# A helical minibinder for an ArsR family regulator

The starting design is a 63-residue minibinder that lays two helices across a mostly helical face of its target, an ArsR family transcriptional regulator from Verrucomicrobiota.

Target: MYAVPSSGNATPAFLFKTLADPTRLRLLNLLASGETCVCELTDTLRVVQPKVSRHLAHLKRAGLVETRREGRWMHYRWAQHGDPLVRHVLAGLREWMARDHRMNGERRRRDQVCCRTGRRRTKGISNK

Starting design: MSEAEFLEDFVAMVLRHLSAGLRELERRGVPTAEQRRRLREEYEGAAEAELRRYGVTADLSEQ

Predicted starting complex, target first:
């Protein structure tokens, strides 16, 4: 039987409150193509790290992103979900971001920032 | 595009995909029609509430 989620990370109100923030949507956009370190996120968004970290914590509490520690670096990625309603909501978000020219522009800018791990992210040829 | 217009377009797209999720649950026969209607109303209400907090008055009825 489908049970209505009872935790804070799955309620409809909390989910929409989390997504109804332009900075958090921009973060999700930058994470949509794969795992990204926090330094690339801050450089791309031109937002100070404490503010980026606060938004990422909100996304993590909502169950939308996961973390991976690599030495002193934190990497973020979209979380996988078993709840079909959440999966469909996130699929809509991904489709919408792929079509939005502002979101496309920010992903392209992310590809140009230098990662503190010593490698520049290269632009993909399939970005048309 | 303003932040408000950006969020309005996003929410409209998301609500369309919510309908697909509810149809998936319907095929499994687990929630009743009343439960599906309640879930839809809850999601739509939450979306409208958040849009109003940003000063957005979106038409979410049909997309």
């Amino acid at each position: 039987m489908y049970a209505v989620p009872s935790s804070g990370n799955a309620t409809p109100a909390f989910l929409f409150k989390t997504l109804a923030d332009p900075t958090r949507l921009r973060l999700l956009n930058l994470l949509a193509s794969g795992e990204t370190c926090v330094c690339e996120l801050t450089d791309t968004l031109r937002v100070v790290q404490p503010k980026v970290s606060r938004h990422l914590a909100h996304l993590k509490r909502a169950g939308l992103v996961e973390t991976r520690r690599e030495g002193r670096w934190m990497h973020y990625r979209w979380a996988q979900h078993g709840d079909p309603l959440v999966r469909h909501v996130l699929a809509g978000l991904r489709e919408w971001m792929a079509r939005d020219h502002r979101m496309n522009g920010e992903r392209r800018r992310r590809d140009q920032v230098c990662c503190r791990t010593g490698r520049r992210r290269t632009k993909g040829i399939s970005n048309k | 595009m303003s932040e408000a217009e950006f969020l309005e377009d996003f929410v409209a797209m998301v609500l369309r995909h919510l309908s697909a999720g509810l149809r998936e649950l319907e095929r499994r026969g687990v929630p009743t029609a009343e439960q599906r209607r309640r879930l839809r109303e809850e999601y739509e209400g939450a979306a409208e509430a958040e849009l109003r907090r940003y000063g957005v008055t979106a038409d979410l009825s049909e997309q």

The binder's first helix follows a hydrophobic surface that includes target Leu19, Leu25, Val89, Leu93 and Trp96, while its second covers target Pro12 and Phe16. All structures and binding outcomes here are predictions from modelled interfaces, not measurements.

## 1. Val14 to Met and Tyr43 to Leu

Binder Val14 touches target Phe16 and Val89, and binder Tyr43 meets target Pro12, Phe16 and Leu85. This candidate should bind less tightly than its parent, the starting design, which is kept. No reliable pose emerges, and neither mutation can be blamed alone.

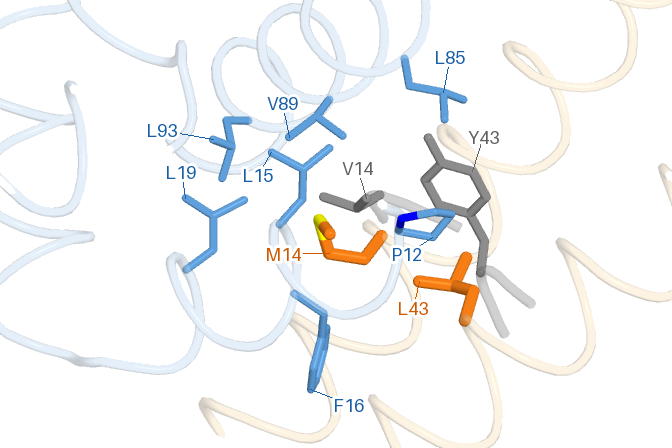
Val14 to Met and Tyr43 to Leu, with old side chains gray, new ones orange, and target residues including Phe16, Leu85 and Val89 blue. Throughout, dashed lines are the polar contacts of just the one model drawn; the discussion ignores those that don't recur across predictions.

## 2. Phe10 to Met

Binder Phe10, in the first helix, sits among target Leu19, Leu25, Leu93 and Trp96. Swap in Met and predicted binding strengthens, making this the parent. Met keeps those partners, and binder Val11, Val14 and Leu18 gain contacts. A flexible side chain may let the helix settle more snugly.

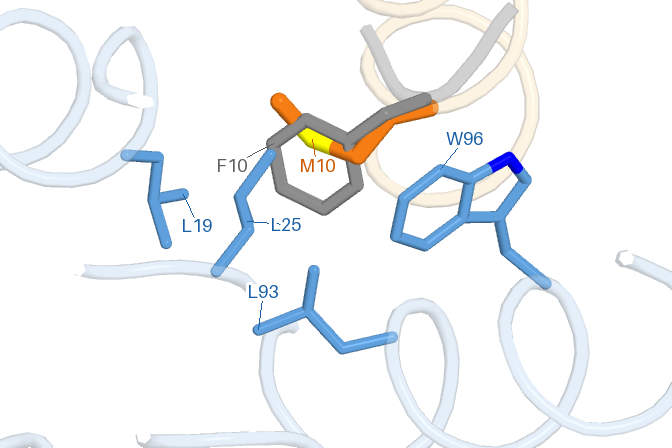
Phe10 to Met among target Leu19, Leu25, Leu93 and Trp96.

## 3. Val11 to Tyr

Binder Val11 rests against target Phe16. In a word, the prediction for Tyr is better, and it carries forward. Tyr still touches Phe16 and adds a hydrogen bond to its backbone. Either that bond or the longer reach could explain the gain.

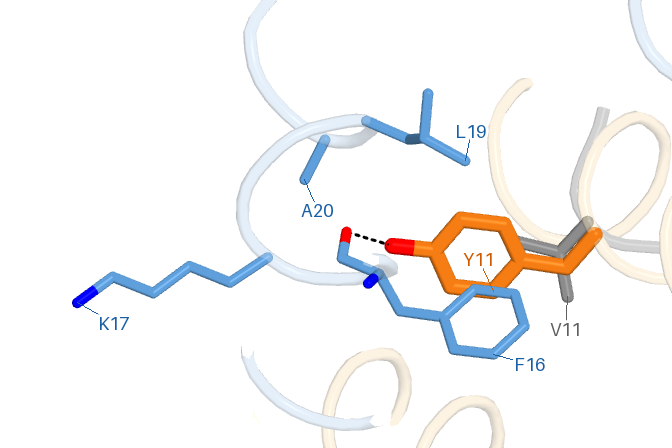
Val11 to Tyr beside target Phe16 and Ala20.

## 4. Tyr43 to Ile

In the parent's second helix, Tyr43 spans target Pro12, Leu15, Phe16 and Leu85. The Ile variant should bind far less tightly and is dropped. Its placement is uncertain, but a short, branched side chain probably cannot cover the ring's patch.

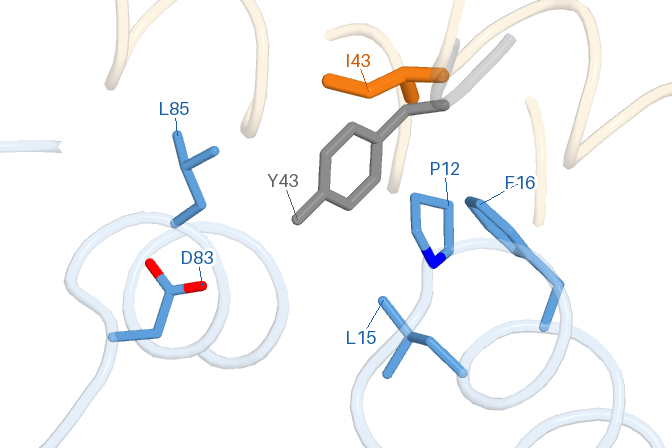
Tyr43 to Ile, laid onto the parent's pose, near target Pro12, Phe16 and Leu85.

## 5. Gly21 to Leu

Binder Gly21, in the first helix, only grazes target His88. With Leu, the binder ends up much weaker in prediction, so Gly stays. No convincing complex forms, perhaps because there is no room for a large side chain here.

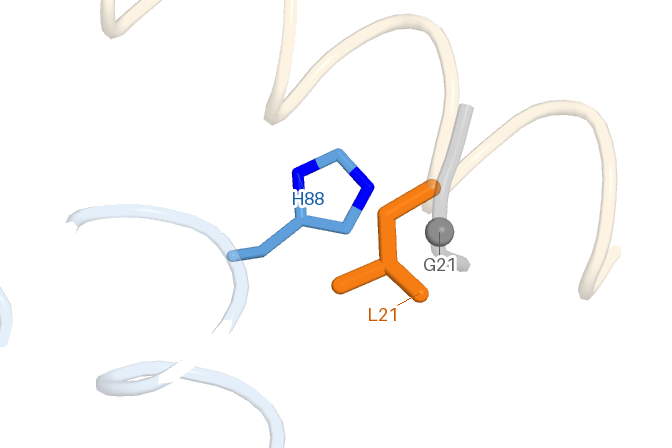
Gly21 to Leu opposite target His88.

## 6. Val14 to Ala

Binder Val14 now nestles against target Phe16, Val89 and Leu93. The computed verdict on Ala is far worse, and Val remains. There is no dependable pose to inspect, though removing two methyl groups plausibly leaves a hydrophobic gap.

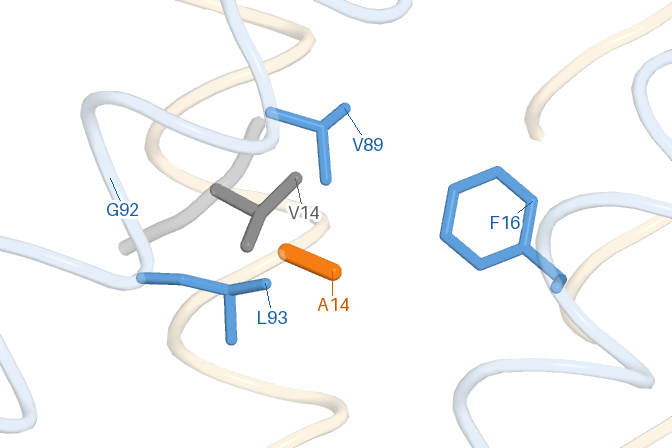
Val14 to Ala among target Phe16, Val89 and Leu93.

## 7. Tyr11 to Met

Binder Tyr11 touches target Phe16 and hydrogen-bonds to its backbone. The Met variant should bind about as well as the parent, which is retained. Met loses the bond but contacts target Phe16 and Ala20, suggesting that nonpolar coverage can serve equally well.

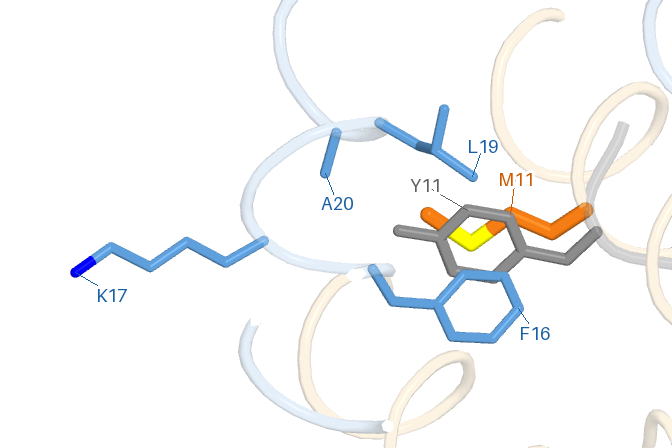
Tyr11 to Met beside target Phe16 and Ala20.

## 8. Met10 to Phe

Binder Met10 lies between target Leu19, Leu25, Leu93 and Trp96. Restore Phe and expected binding falls sharply, so Met stays. The candidate cannot be placed reliably, but the result supports the idea that this pocket prefers a flexible chain to a ring.

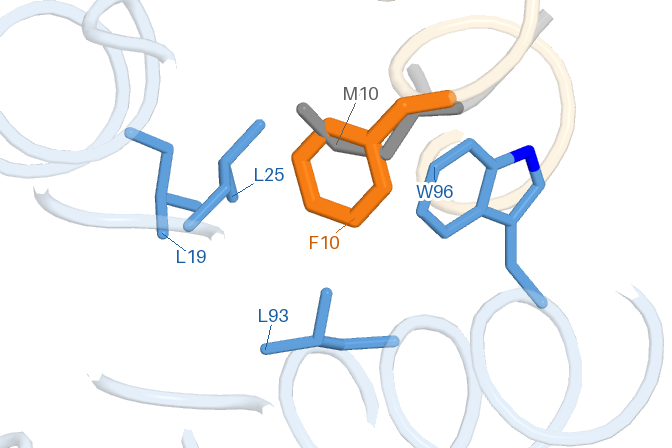
Met10 to Phe among target Leu19, Leu25, Leu93 and Trp96.

## 9. Tyr11 to Ser

This mutation replaces the binder ring lying on target Phe16 but retains a hydroxyl. The predicted outcome is far worse, and Tyr is kept. No trustworthy pose results. Since Met is tolerated, size and nonpolar surface probably matter more than having a hydroxyl.

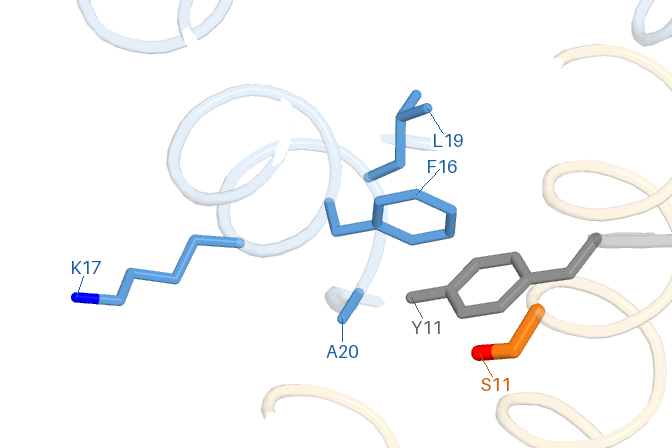
Tyr11 to Ser near target Phe16 and Lys17.

## 10. Leu18 to Tyr

Binder Leu18, in the first helix, contacts target Leu85. The Tyr variant should bind less tightly and is set aside. Tyr hydrogen-bonds to the backbone of target Ala10 and touches target Thr11, Pro12, Leu15, Leu85 and Val89. However, the binder shifts and its Tyr11 loses the backbone bond, so fitting the ring may cost more than it returns.

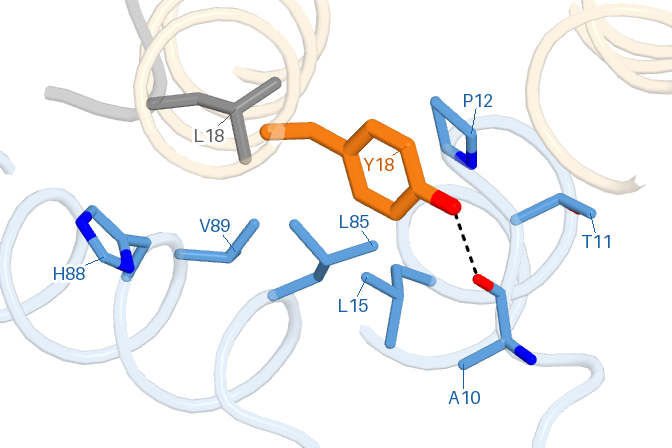
Leu18 to Tyr near target Ala10, Pro12, Leu85 and Val89.

## 11. Ala47 to Ile

Binder Ala47, in the second helix, sits against target Phe16. Put in Ile and modelled binding becomes much weaker, leaving the parent unchanged. Ile still meets Phe16, but binder Leu15 and Ala46 lose touch with it. The added bulk likely props the surfaces apart.

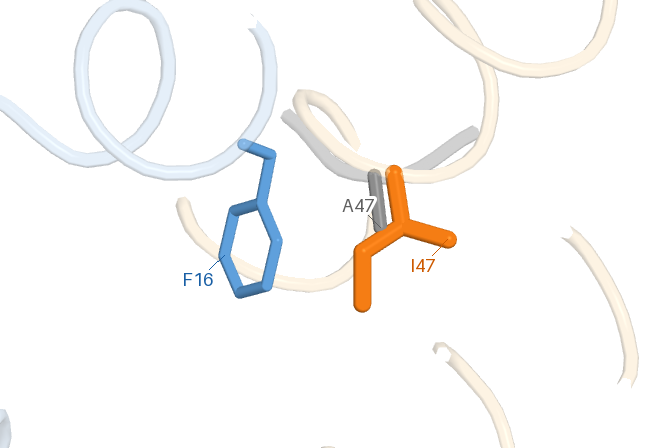
Ala47 to Ile against target Phe16.

## 12. Phe6 to Ile and Ala47 to Val

Binder Phe6, early in the first helix, touches target Leu25 and Trp96, while binder Ala47 meets target Phe16. In a word, the forecast is worse, and neither mutation is kept. Ile retains only Trp96. Val still touches Phe16, but binder Leu15 again loses it. Crowding may contribute, though the two effects cannot be separated.

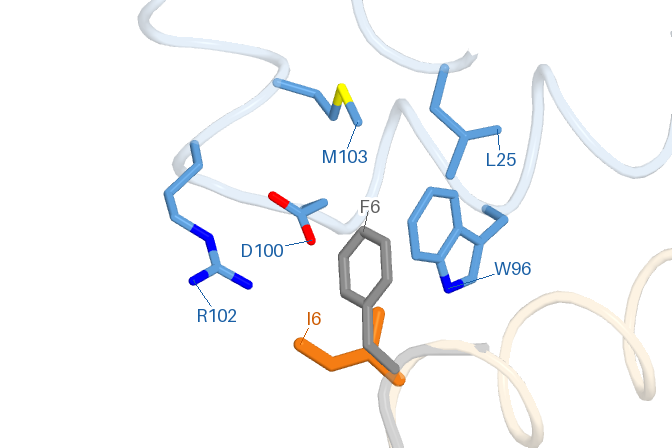
Phe6 to Ile near target Leu25 and Trp96.

## 13. Tyr43 to Lys

Binder Tyr43 covers the nonpolar patch of target Pro12, Leu15, Phe16 and Leu85. The Lys variant should bind far more weakly, so Tyr stays. Its pose is unresolved, but a slender, charged side chain presumably suits this patch poorly.

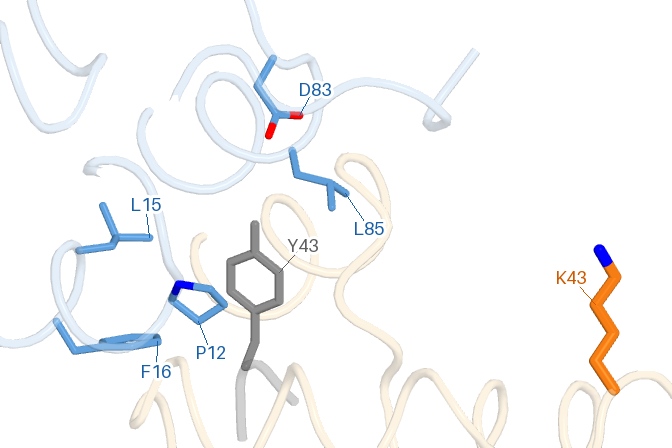
Tyr43 to Lys, laid onto the parent's pose, near target Phe16, Asp83 and Leu85.

## 14. Phe6 to Arg and Val30 to Glu

Binder Phe6 leans on target Leu25 and Trp96, while Val30, in the binder's connecting loop, has no lasting target contact. Swap in both mutations and the binder is predicted to be stronger, becoming the parent. Arg lies along target Trp96 and Arg102 and forms a salt bridge with target Asp100, which may outweigh repulsion from Arg102. Glu finds no consistent partner, but neither mutation is tested alone, so the credit belongs to the pair.

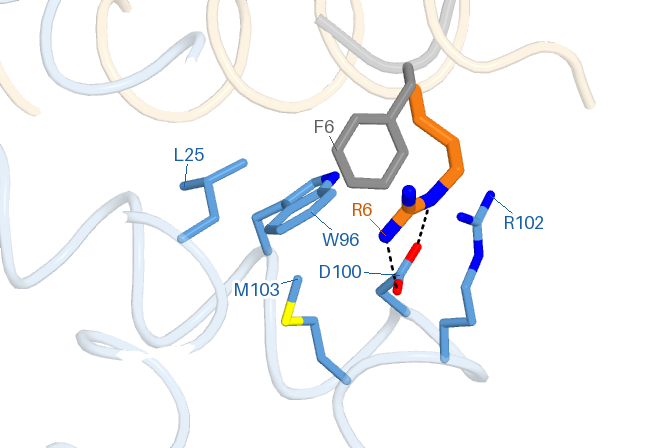
Phe6 to Arg near target Trp96, Asp100 and Arg102.

## 15. His17 to Gln

Binder His17, in the first helix, touches target Ala91 and Gly92 and hydrogen-bonds to target Glu95. The computed effect of Gln is roughly neutral, and His remains. Gln reproduces these contacts, suggesting that either hydrogen-bond donor will do.

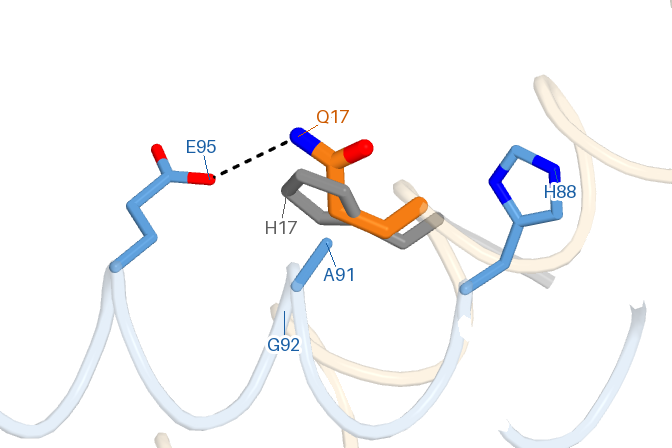
His17 to Gln beside target Ala91, Gly92 and Glu95.

## 16. Met10 to Tyr and Glu42 to Phe

Binder Met10 fills the pocket of target Leu19, Leu25, Leu93 and Trp96, while Glu42, in the binder's second helix, touches target Pro12. This candidate should bind far less tightly and is dropped. Tyr hydrogen-bonds to the backbone of Leu19, Phe meets target Ala13, and the binder moves, losing its Tyr11 hydrogen bond. A ring may again fit the pocket poorly, though either mutation could be responsible.

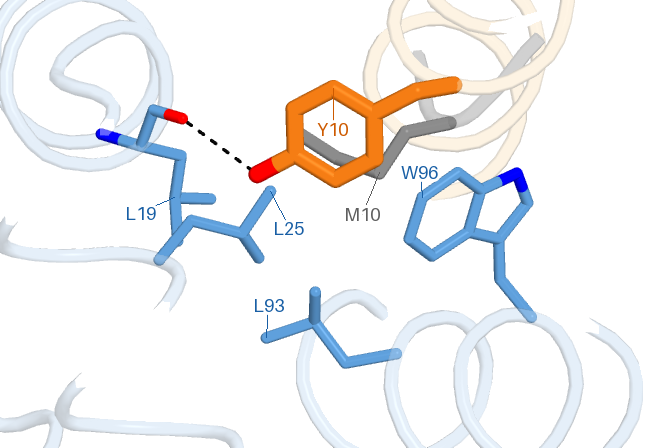
Met10 to Tyr among target Leu19, Leu25, Leu93 and Trp96.

## 17. Pro31 to Ile

Pro31, in the binder's loop, makes no persistent contact with the target. Substitute Ile and predicted binding becomes much stronger, giving a new parent. Ile reaches target Tyr2, and binder Leu18 gains target Phe16. The new hydrophobic contact probably helps, and removing proline may also free the loop to adjust.

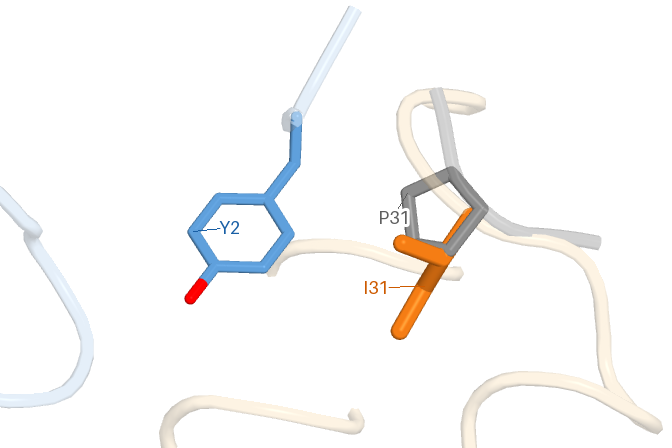
Pro31 to Ile beside target Tyr2.

## 18. Leu7 to Phe

Binder Leu7, in the first helix, only brushes target Leu19, Ala20 and Leu25. In a word, the prediction is neutral, and Leu stays. Phe contacts target Ala20, Asp21, Pro22 and Leu25, while binder Arg6 loses a backbone hydrogen bond to target Trp96. The changes may roughly cancel.

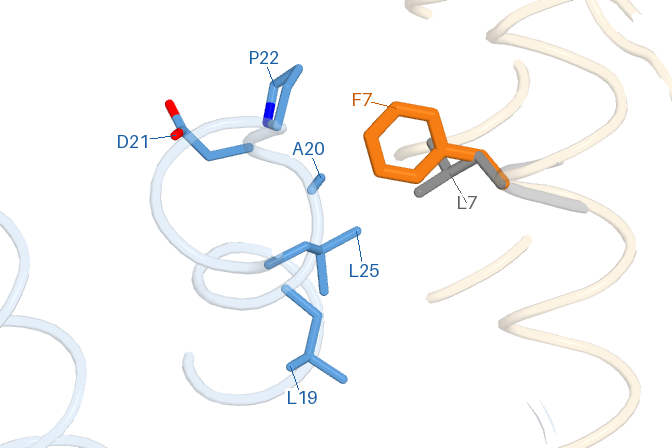
Leu7 to Phe near target Ala20, Asp21, Pro22 and Leu25.

## The resulting design

The best design overall is candidate 17, predicted to bind far better than the start. It carries Phe6 to Arg, Phe10 to Met, Val11 to Tyr, Val30 to Glu and Pro31 to Ile.

Final design: MSEAERLEDMYAMVLRHLSAGLRELERRGEITAEQRRRLREEYEGAAEAELRRYGVTADLSEQ

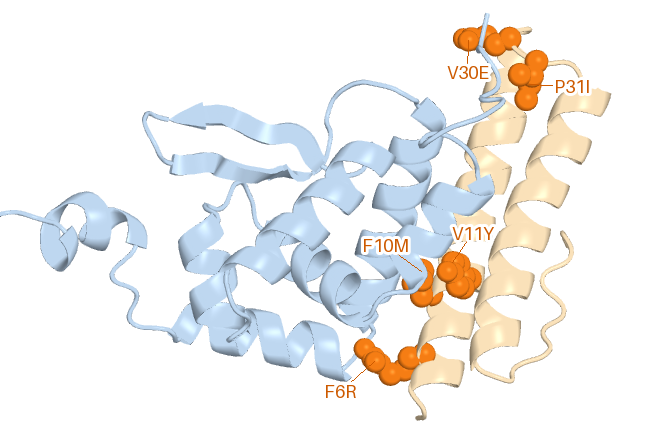
The final complex, with the target pale blue, the binder pale orange and side chains that differ from the start as orange spheres.

## What this target wants

The predictions favor a closely fitted hydrophobic core. On the binder, that means flexible Met at position 10, Val at 14, Leu at 18, and a large side chain such as Tyr or Met at 11. Binder Tyr43 is strongly preferred to Ile or Lys over target Pro12 and Phe16.

Around that core, they favor a hydrogen-bond donor at binder position 17, facing target Glu95, and hydrophobic Ile at 31, against target Tyr2. Binder Arg6 and Glu30 are favored as a pair: in the final model, Arg pairs with target Asp100 and Glu hydrogen-bonds to the backbone of target Tyr2.

The predictions argue against rings at binder positions 10 and 18, small side chains at 11 and 14, and added bulk at Gly21 or Ala47. Extra contacts appear to be worth little when they disturb the fit around target Phe16.